# Exploring an antibody interface with a bacterial toxin

The target, a bacterial toxin: MTGPEIEFEWDDAKSDACFEERGFDFEYAAQIFLGPVLQKPDDRKEYGEPRIRAAGLIEGIPFMVVYTVRGTCLRIISARKMHRKEWIKWQN

The starting antibody Fv, with heavy and light chains each numbered sequentially: VH: QVQLVQSGAEVKKPGASVKVSCKAFGYTFTDYQMHWVRQAPGQGLEWVGWIDAGNGNTNYAQKFQGRVTMTRDTSISTAYMELSRLRSDDTAVYYCARSPLPFSILDIWGQGTMVTVSS VL: DIQMTQSPSSVSASVGDRVTIACRASESVVFLLNWYQQRPGKAPQLLIIAADNLASGVPSRFSGSGSGTDFTLTINSLQPEDFATYYCQQGFSSPTTFGGGTKLEIK

Predicted starting complex, target first:
């Protein structure tokens, strides 16, 4: 069986904390990448590894995932639900 | 073992249409986007568009909007690109290329299909 | 649309040389910059993913670097099979766009 060439990875402790605090983990949030995403640089702090903010929908609910790429892996750094007003603003 | 096999070369007159096929082997066709990229003789690469093989959604370069139609048949793991109202500057090799989302990474390419448009 | 500019358009070099090829984006693509190799008469092949990640099977003499708008592809110890045209491509913003290519000729 062959799957996509890009695989996901993350810090398990951060994903578990996200689940405890927000009710979803990074594996769930990764589903935004199964559909169209809008992307912006994550340049709020320029002194580290470059990161990208991706906004997408999971079952009609907008999420934002911050990620970078390591080898052929998409590394998820953080994830949250987006407010609908925030999602609408990203459409511009 | 993973490969994309395209239909053979085409010679067309201006105003005609061409439909190029791209058959996928060795992977789950519906998990990927199929991109189309063309290359005029002696020139660089030009993106035409993509189709999501799973859901059929398309995205076309503005230059081709209204002239290109991308489709797929999941039962035979085949993508198609049809270009209409051909003109001489559509003469190019047309490639299909697979992409895993989201980065438009074109990791497997077909062998290319030469389309020649001449009067 | 993000325009990609490659330089030089062609380069002539000897086996064993170190060659660098530049790619500039008209606006930041962060790190979502891929490189392809196209040997004469062949389809392009994926070479480098996301600025600096070698695709499967690519020899270690190839490397990529850069972020934002400025990227480089480096070939250390050039080999005869490296005679090809090299393309950069940004995957950050739709539509994806390619550089104009750099033809590498080996003397």
């Amino acid at each position: 069986m062959t799957g996509p060439e890009i695989e996901f990875e993350w810090d398990d402790a951060k994903s578990d904390a996200c689940f405890e605090e927000r009710g979803f983990d990074f594996e769930y949030a990764a589903q935004i990448f199964l559909g169209p995403v809008l992307q912006k640089p994550d340049d709020r702090k320029e002194y580290g590894e470059p990161r990208i903010r991706a906004a997408g929908l999971i079952e009609g609910i907008p999420f934002m995932v911050v990620y970078t790429v390591r080898g052929t892996c998409l590394r998820i750094i953080s994830a949250r639900k987006m407010h609908r007003k925030e999602w609408i603003k990203w459409q511009n | 073992q993973v490969q994309l096999v395209q239909s053979g070369a085409e010679v067309k007159k201006p105003g005609a249409s061409v439909k190029v096929s791209c058959k996928a082997f060795g992977y789950t066709f519906t998990d990927y986007q199929m991109h189309w990229v063309r290359q005029a003789p002696g020139q660089g690469l030009e993106w035409v568009g993509w189709i999501d093989a799973g859901n059929g959604n398309t995205n076309y370069a503005q230059k081709f909007q209204g002239r290109v139609t991308m489709t797929r048949d999941t039962s035979i793991s085949t993508a198609y690109m049809e270009l209409s109202r051909l003109r001489s500057d559509d003469t190019a090799v047309y490639y299909c290329a697979r992409s895993p989302l989201p980065f438009s990474i074109l990791d497997i390419w077909g062998q290319g299909t030469m389309v020649t448009v001449s009067s | 649309d993000i325009q990609m500019t490659q330089s030089p358009s062609s380069v002539s070099a000897s086996v064993g040389d170190r060659v660098t090829i530049a790619c500039r984006a008209s606006e930041s693509v962060v790190f979502l910059l891929n490189w392809y190799q196209q040997r004469p008469g062949k389809a392009p092949q994926l070479l480098i993913i996301a600025a600096d990640n070698l695709a499967s099977g690519v020899p270690s003499r190839f490397s990529g670097s850069g972020s934002g708008t400025d990227f480089t592809l480096t070939i250390n110890s050039l080999q005869p099979e490296d005679f090809a045209t090299y393309y950069c491509q940004q995957g950050f913003s739709s539509p994806t766009t390619f550089g104009g290519g750099t033809k590498l000729e080996i003397k």

All structures and binding effects here were predicted from computer models, not measured.

## The first heavy loop and the light-chain face

The first variant put serine in place of heavy Thr28, which had no steady target contact. The mutation was expected to leave affinity intact, so the starting design stayed. Ser28 only grazed target Met1, suggesting little was at stake.

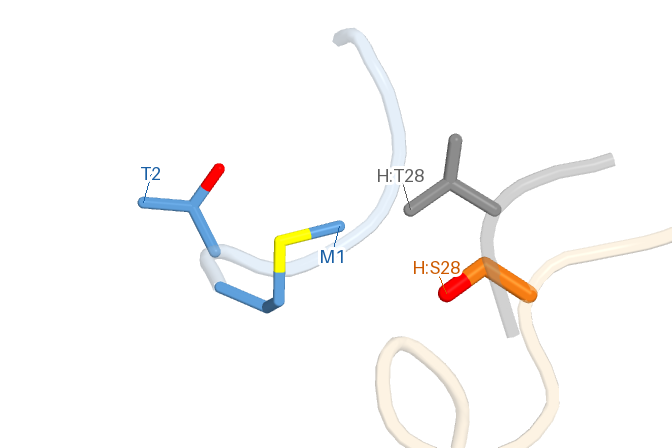
Serine (orange) in place of heavy Thr28 (gray), with target Met1 and Thr2 (blue). Here and below, any dashes link polar atoms that lie close in one sampled model; the discussion ignores those that don't recur across predictions.

Next came threonine in place of heavy Gly26, which lacked a steady contact, and tyrosine in place of light Leu32, which rested on target Ile52. Honestly, the prediction looked like a step backward. No reliable pose emerged, though tyrosine may have been too bulky for the leucine's space.

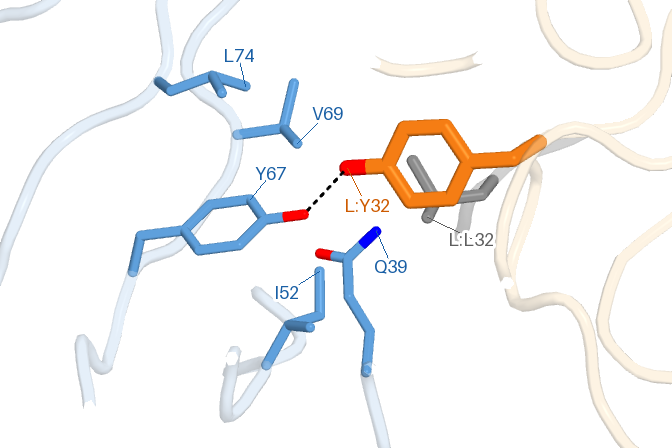
Tyrosine in place of light Leu32, with target Gln39, Ile52 and Val69.

Tyrosine in place of heavy Gln33 was paired with glutamine in place of light Ala55; neither original residue consistently touched the toxin. With both mutations made, the binder was predicted to bind worse. Its placement was uncertain, leaving the loss unexplained.

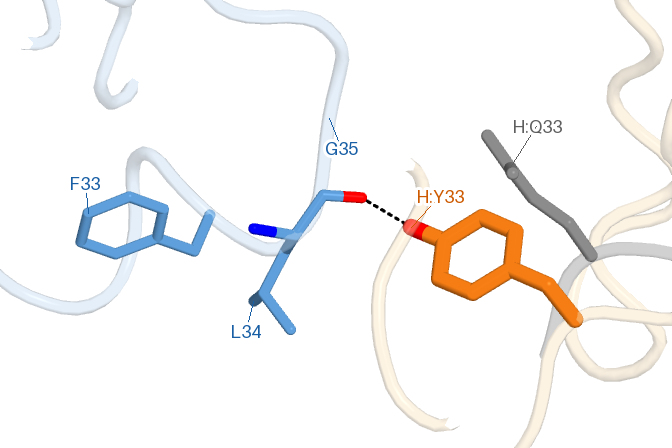
Tyrosine in place of heavy Gln33, with target Phe33, Leu34 and Gly35.

Glutamate went in place of light Phe31, which covered target Pro50, Arg51, Ile52, Thr68 and Val69, and leucine in place of noncontacting light Ser93. The pair probably loosened binding, according to the model. The geometry was unresolved, but a charge could be costly on this largely nonpolar patch.

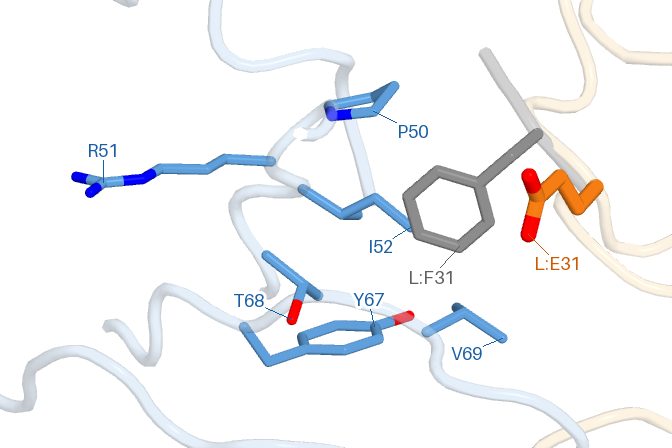
Glutamate in place of light Phe31, with target Pro50, Arg51, Ile52 and Val69.

Another variant put lysine in place of heavy Pro100, which brushed target Glu5 and Ile6, and threonine in place of light Asn53, which hydrogen-bonded to the backbone of target Gly71. Here was the deal: predicted binding got worse. Without a dependable structure, neither mutation could be singled out.

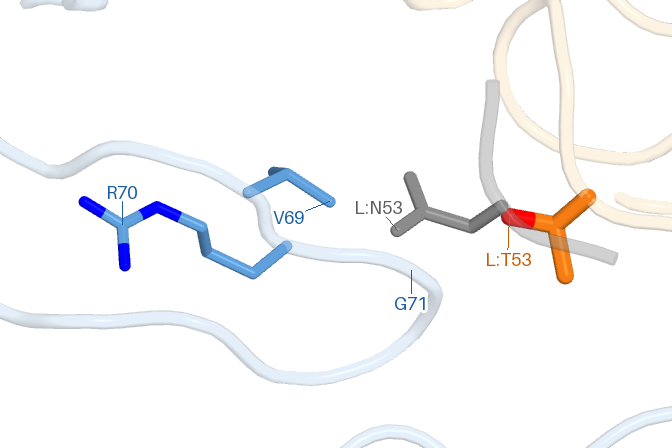
Threonine in place of light Asn53, with target Val69, Arg70 and Gly71.

Valine in place of heavy Tyr32, which skimmed target Glu5, accompanied arginine in place of light Ala50, which sat against target Val69. The modelled complex was likely looser than with the starting design. Its arrangement was unclear, although arginine's charge might suit that valine poorly.

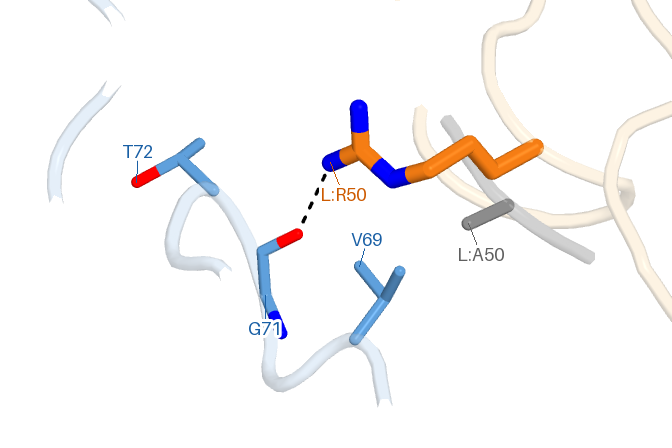
Arginine in place of light Ala50, with target Val69, Gly71 and Thr72.

Lysine in place of light Leu32, the neighbor of target Ile52, was tried alone. It was expected to lower affinity, leaving the start as the best design so far. No convincing pose formed; burying a charge against isoleucine was a plausible penalty.

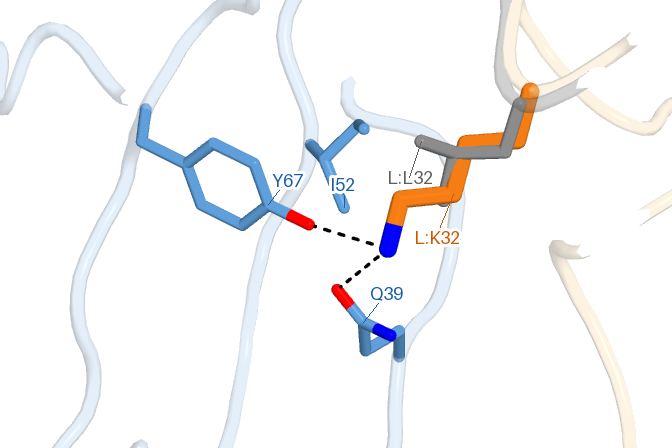
Lysine in place of light Leu32, with target Gln39, Ile52 and Tyr67.

Tyrosine in place of noncontacting heavy Gln33 returned, now with valine in place of light Phe31, whose ring spanned the patch around target Ile52 and Val69. This mutant looked like an improvement in the predictions, and both mutations were carried forward.

Heavy Tyr33 lightly touched target Leu34, Gly35 and Pro36. Light Val31 kept only target Val69, while light Val30 gained target Pro50. A smaller residue may have let the loop settle, but neither mutation was tested alone.

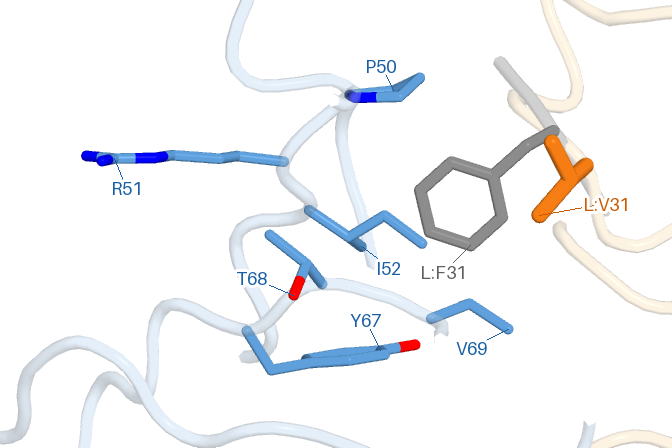
Valine in place of light Phe31, with target Pro50, Ile52 and Val69.

## The third heavy loop and its light-chain neighbors

Leucine went in place of heavy Tyr27, which grazed target Thr2, and valine in place of heavy Leu101, which lay against target Ile6 and Phe33. Modelled binding was probably less tight than for the best design so far. Leu27 made no steady contact, and Val101 retained only Ile6, apparently too short to bridge both target residues.

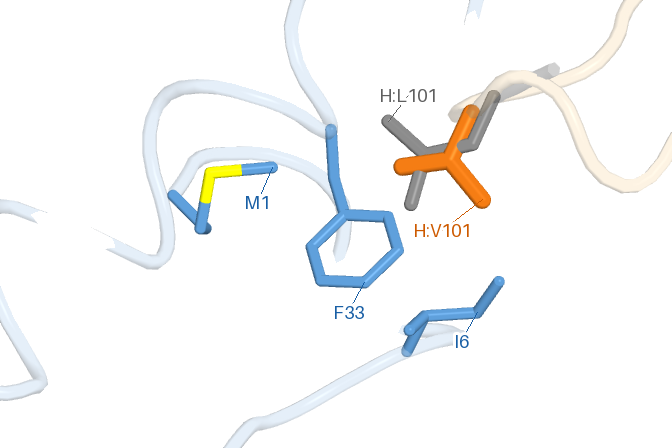
Valine in place of heavy Leu101, with target Met1, Ile6 and Phe33.

Histidine in place of heavy Tyr32, barely reaching target Thr2, came with proline in place of light Phe92. That phenylalanine contacted target Gln39, Lys40, Pro41 and Ile52, and its backbone hydrogen-bonded to Gln39. The upshot was far worse predicted binding, with no trustworthy pose. Proline lacks both an aromatic ring and a backbone NH, so it could have disrupted either interaction.

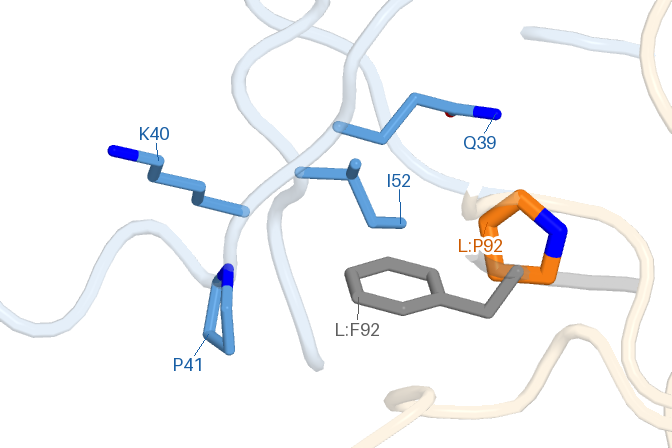
Proline in place of light Phe92, with target Gln39, Lys40, Pro41 and Ile52.

Next were leucine in place of heavy Ile105, which brushed target Ile6, and phenylalanine in place of light Leu32, on target Ile52. The computed complex was likely far looser than with the best design so far. It could not be placed reliably, but the result echoed the earlier tyrosine, hinting that light position 32 had little room for rings.

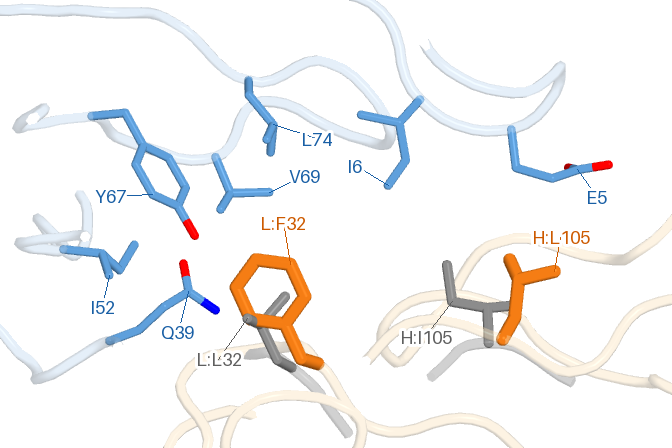
Phenylalanine in place of light Leu32 and leucine in place of heavy Ile105, with target Ile6 and Ile52.

Phenylalanine then went in place of both light Val30, which contacted target Pro41, Pro50 and Ile52, and light Ala50, now just skimming target Val69 and Gly71. The pair was expected to leave affinity about the same and was not kept. Phe30 preserved the valine's contacts, and Phe50 reached target Ile6, Val69 and Thr72. However, light Leu32 lost target Ile52 and light Phe92 lost target Pro41, perhaps cancelling the gains.

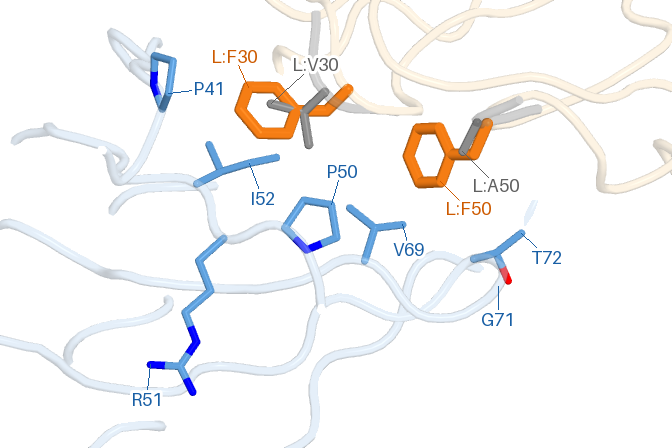
Phenylalanines in place of light Val30 and Ala50, with target Pro41, Ile52, Val69 and Thr72.

Methionine in place of heavy Pro100, which now grazed target Pro4 and Ile6, accompanied glutamine in place of noncontacting light Ala55. Honestly, this looked like a gain in predicted binding, and both were kept.

Met100 settled against target Pro4, Glu5 and Ile6, while Gln55 made no steady contact, so methionine seemed the likelier, though unproven, contributor. Heavy Tyr33 and light Gln55, unfavorable together earlier, now shared the best design so far, suggesting that context mattered.

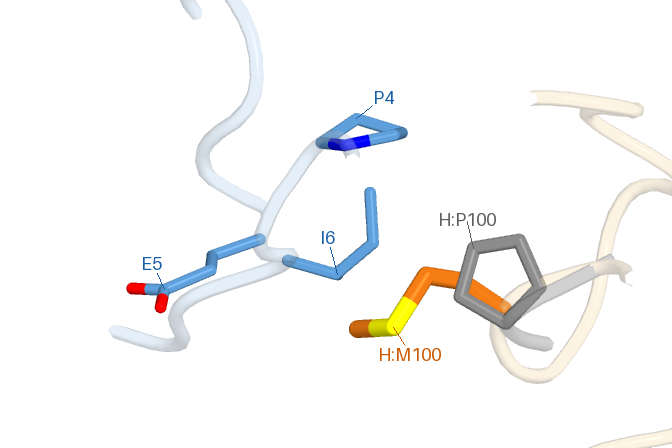
Methionine in place of heavy Pro100, with target Pro4, Glu5 and Ile6.

A single mutation followed: phenylalanine in place of heavy Ser104, which had no consistent target partner. With this change, the binder was predicted to bind far better, and it was carried forward. The ring lay against target Ile6 and Leu74, probably burying nonpolar surface that serine could not cover. Some neighboring contacts lapsed, but heavy Val2 and Tyr33 gained hydrogen bonds to the backbones of target Met1 and Leu34, respectively.

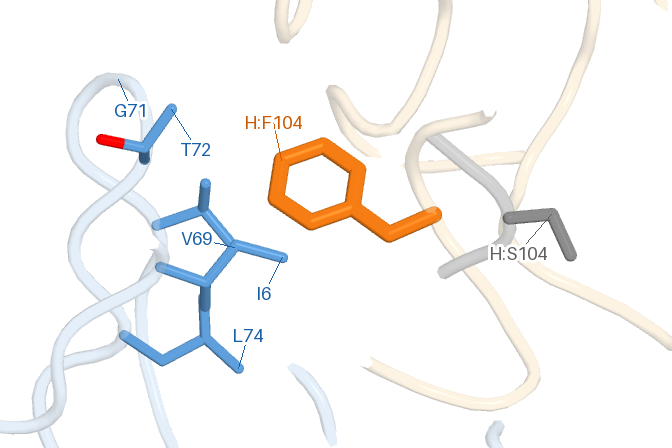
Phenylalanine in place of heavy Ser104, with the old binder overlaid on the new pose beside target Ile6 and Leu74.

## Around the target's Gln39, Gly71 and Leu34

Leucine went in place of light Phe92, still against target Gln39, Lys40, Pro41 and Ile52. By prediction, this probably left the binder holding less tightly. Leu92 kept the backbone hydrogen bond to Gln39 but lost Lys40 and Pro41, suggesting that the ring's breadth mattered.

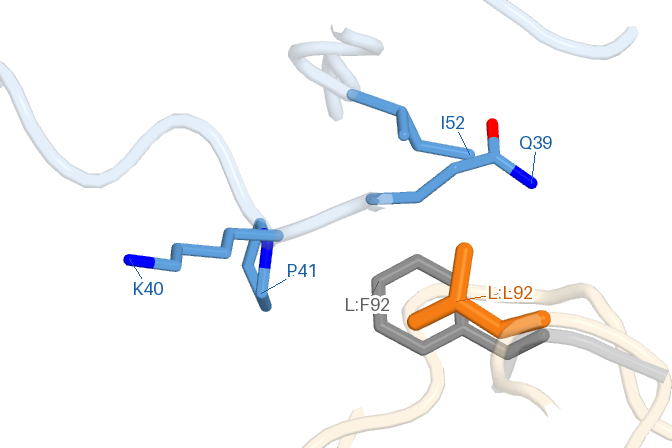
Leucine in place of light Phe92, with target Gln39, Lys40, Pro41 and Ile52.

Tyrosine in place of heavy Phe104, on target Ile6 and Leu74, was combined with asparagine in place of light Ile49, a framework residue on target Pro4 and Thr72. Here was the verdict: computed binding was worse. Both newcomers hydrogen-bonded to the backbone of target Gly71 but gave up the old packing. Polar groups must shed water to make such bonds, which may have made this a poor trade.

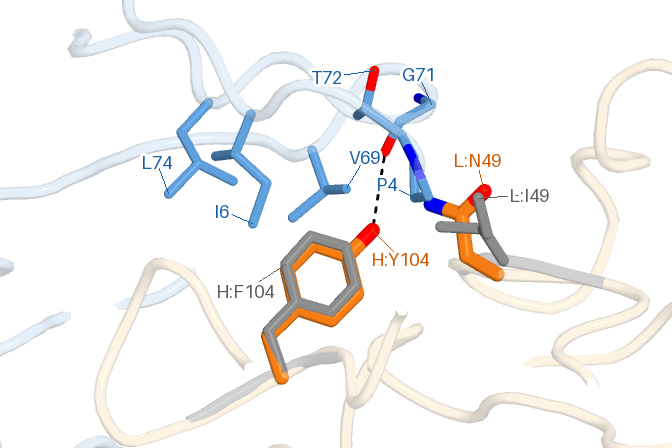
Tyrosine in place of heavy Phe104 and asparagine in place of light Ile49, with target Pro4, Ile6, Gly71 and Leu74.

Tyrosine went in place of both light Val30, against target Pro41, Pro50 and Ile52, and light Ile49, against target Pro4 and Thr72. The predicted complex was likely far looser than with the best design so far, and had no settled pose. Position 30 had tolerated phenylalanine, so crowding at 49 was a suspect, though the added hydroxyl at 30 could also have hurt.

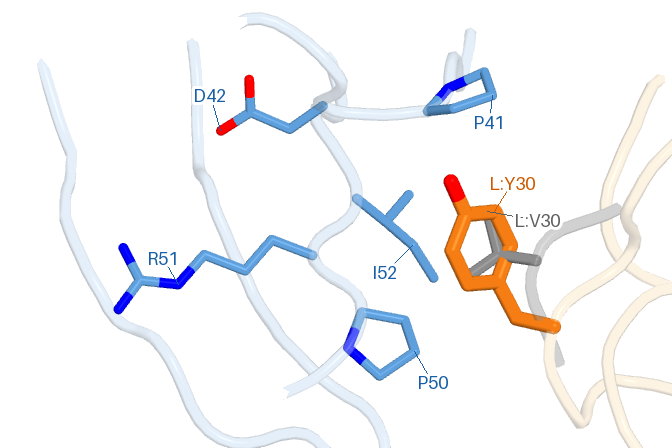
Tyrosine in place of light Val30, with target Pro41, Pro50 and Ile52.

Glycine was put in place of heavy Tyr33, which hydrogen-bonded to the backbone of target Leu34. This was expected to lower affinity sharply. The bond vanished and the binder shifted, with heavy Leu101 leaving target Ile6 and Phe33, and heavy Val2 losing its bond to target Met1. The tyrosine apparently helped position the wider interface.

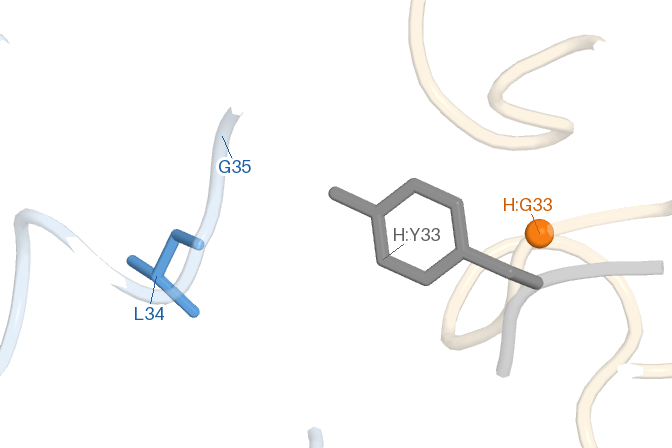
Glycine in place of heavy Tyr33, with target Leu34 and Gly35.

## The whole interface

The best design overall carried heavy Tyr33, Met100 and Phe104 with light Val31 and Gln55. It had a confidently modelled interface and was predicted to bind far better than the start.

Its sequence: VH: QVQLVQSGAEVKKPGASVKVSCKAFGYTFTDYYMHWVRQAPGQGLEWVGWIDAGNGNTNYAQKFQGRVTMTRDTSISTAYMELSRLRSDDTAVYYCARSMLPFFILDIWGQGTMVTVSS VL: DIQMTQSPSSVSASVGDRVTIACRASESVVVLLNWYQQRPGKAPQLLIIAADNLQSGVPSRFSGSGSGTDFTLTINSLQPEDFATYYCQQGFSSPTTFGGGTKLEIK

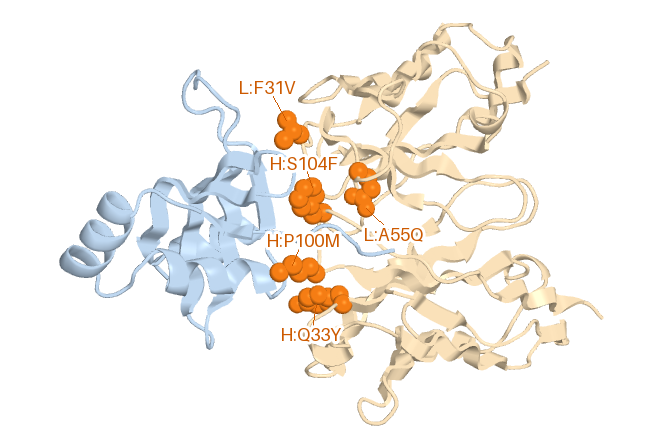
The final complex, with the target pale blue, the binder pale orange and side chains that differ from the start as orange spheres.

For this toxin, the predictions favored a hydrophobic third heavy loop gathered around target Ile6: phenylalanine at heavy 104 reaching target Leu74, leucine at heavy 101 reaching target Phe33, and probably methionine at heavy 100. They also favored tyrosine at heavy 33, bonded to the target backbone.

On the light chain, they preferred phenylalanine at 92 across target Gln39 to Pro41, modest aliphatic residues at light 30 to 32 against target Ile52 and Val69, and isoleucine at light 49. Variants with a charge at light 31 or 32, a ring at light 32, or polar groups replacing the packing at heavy 104 and light 49 fared worse. Most of those mutations came in pairs, but the predictions argued for avoiding them.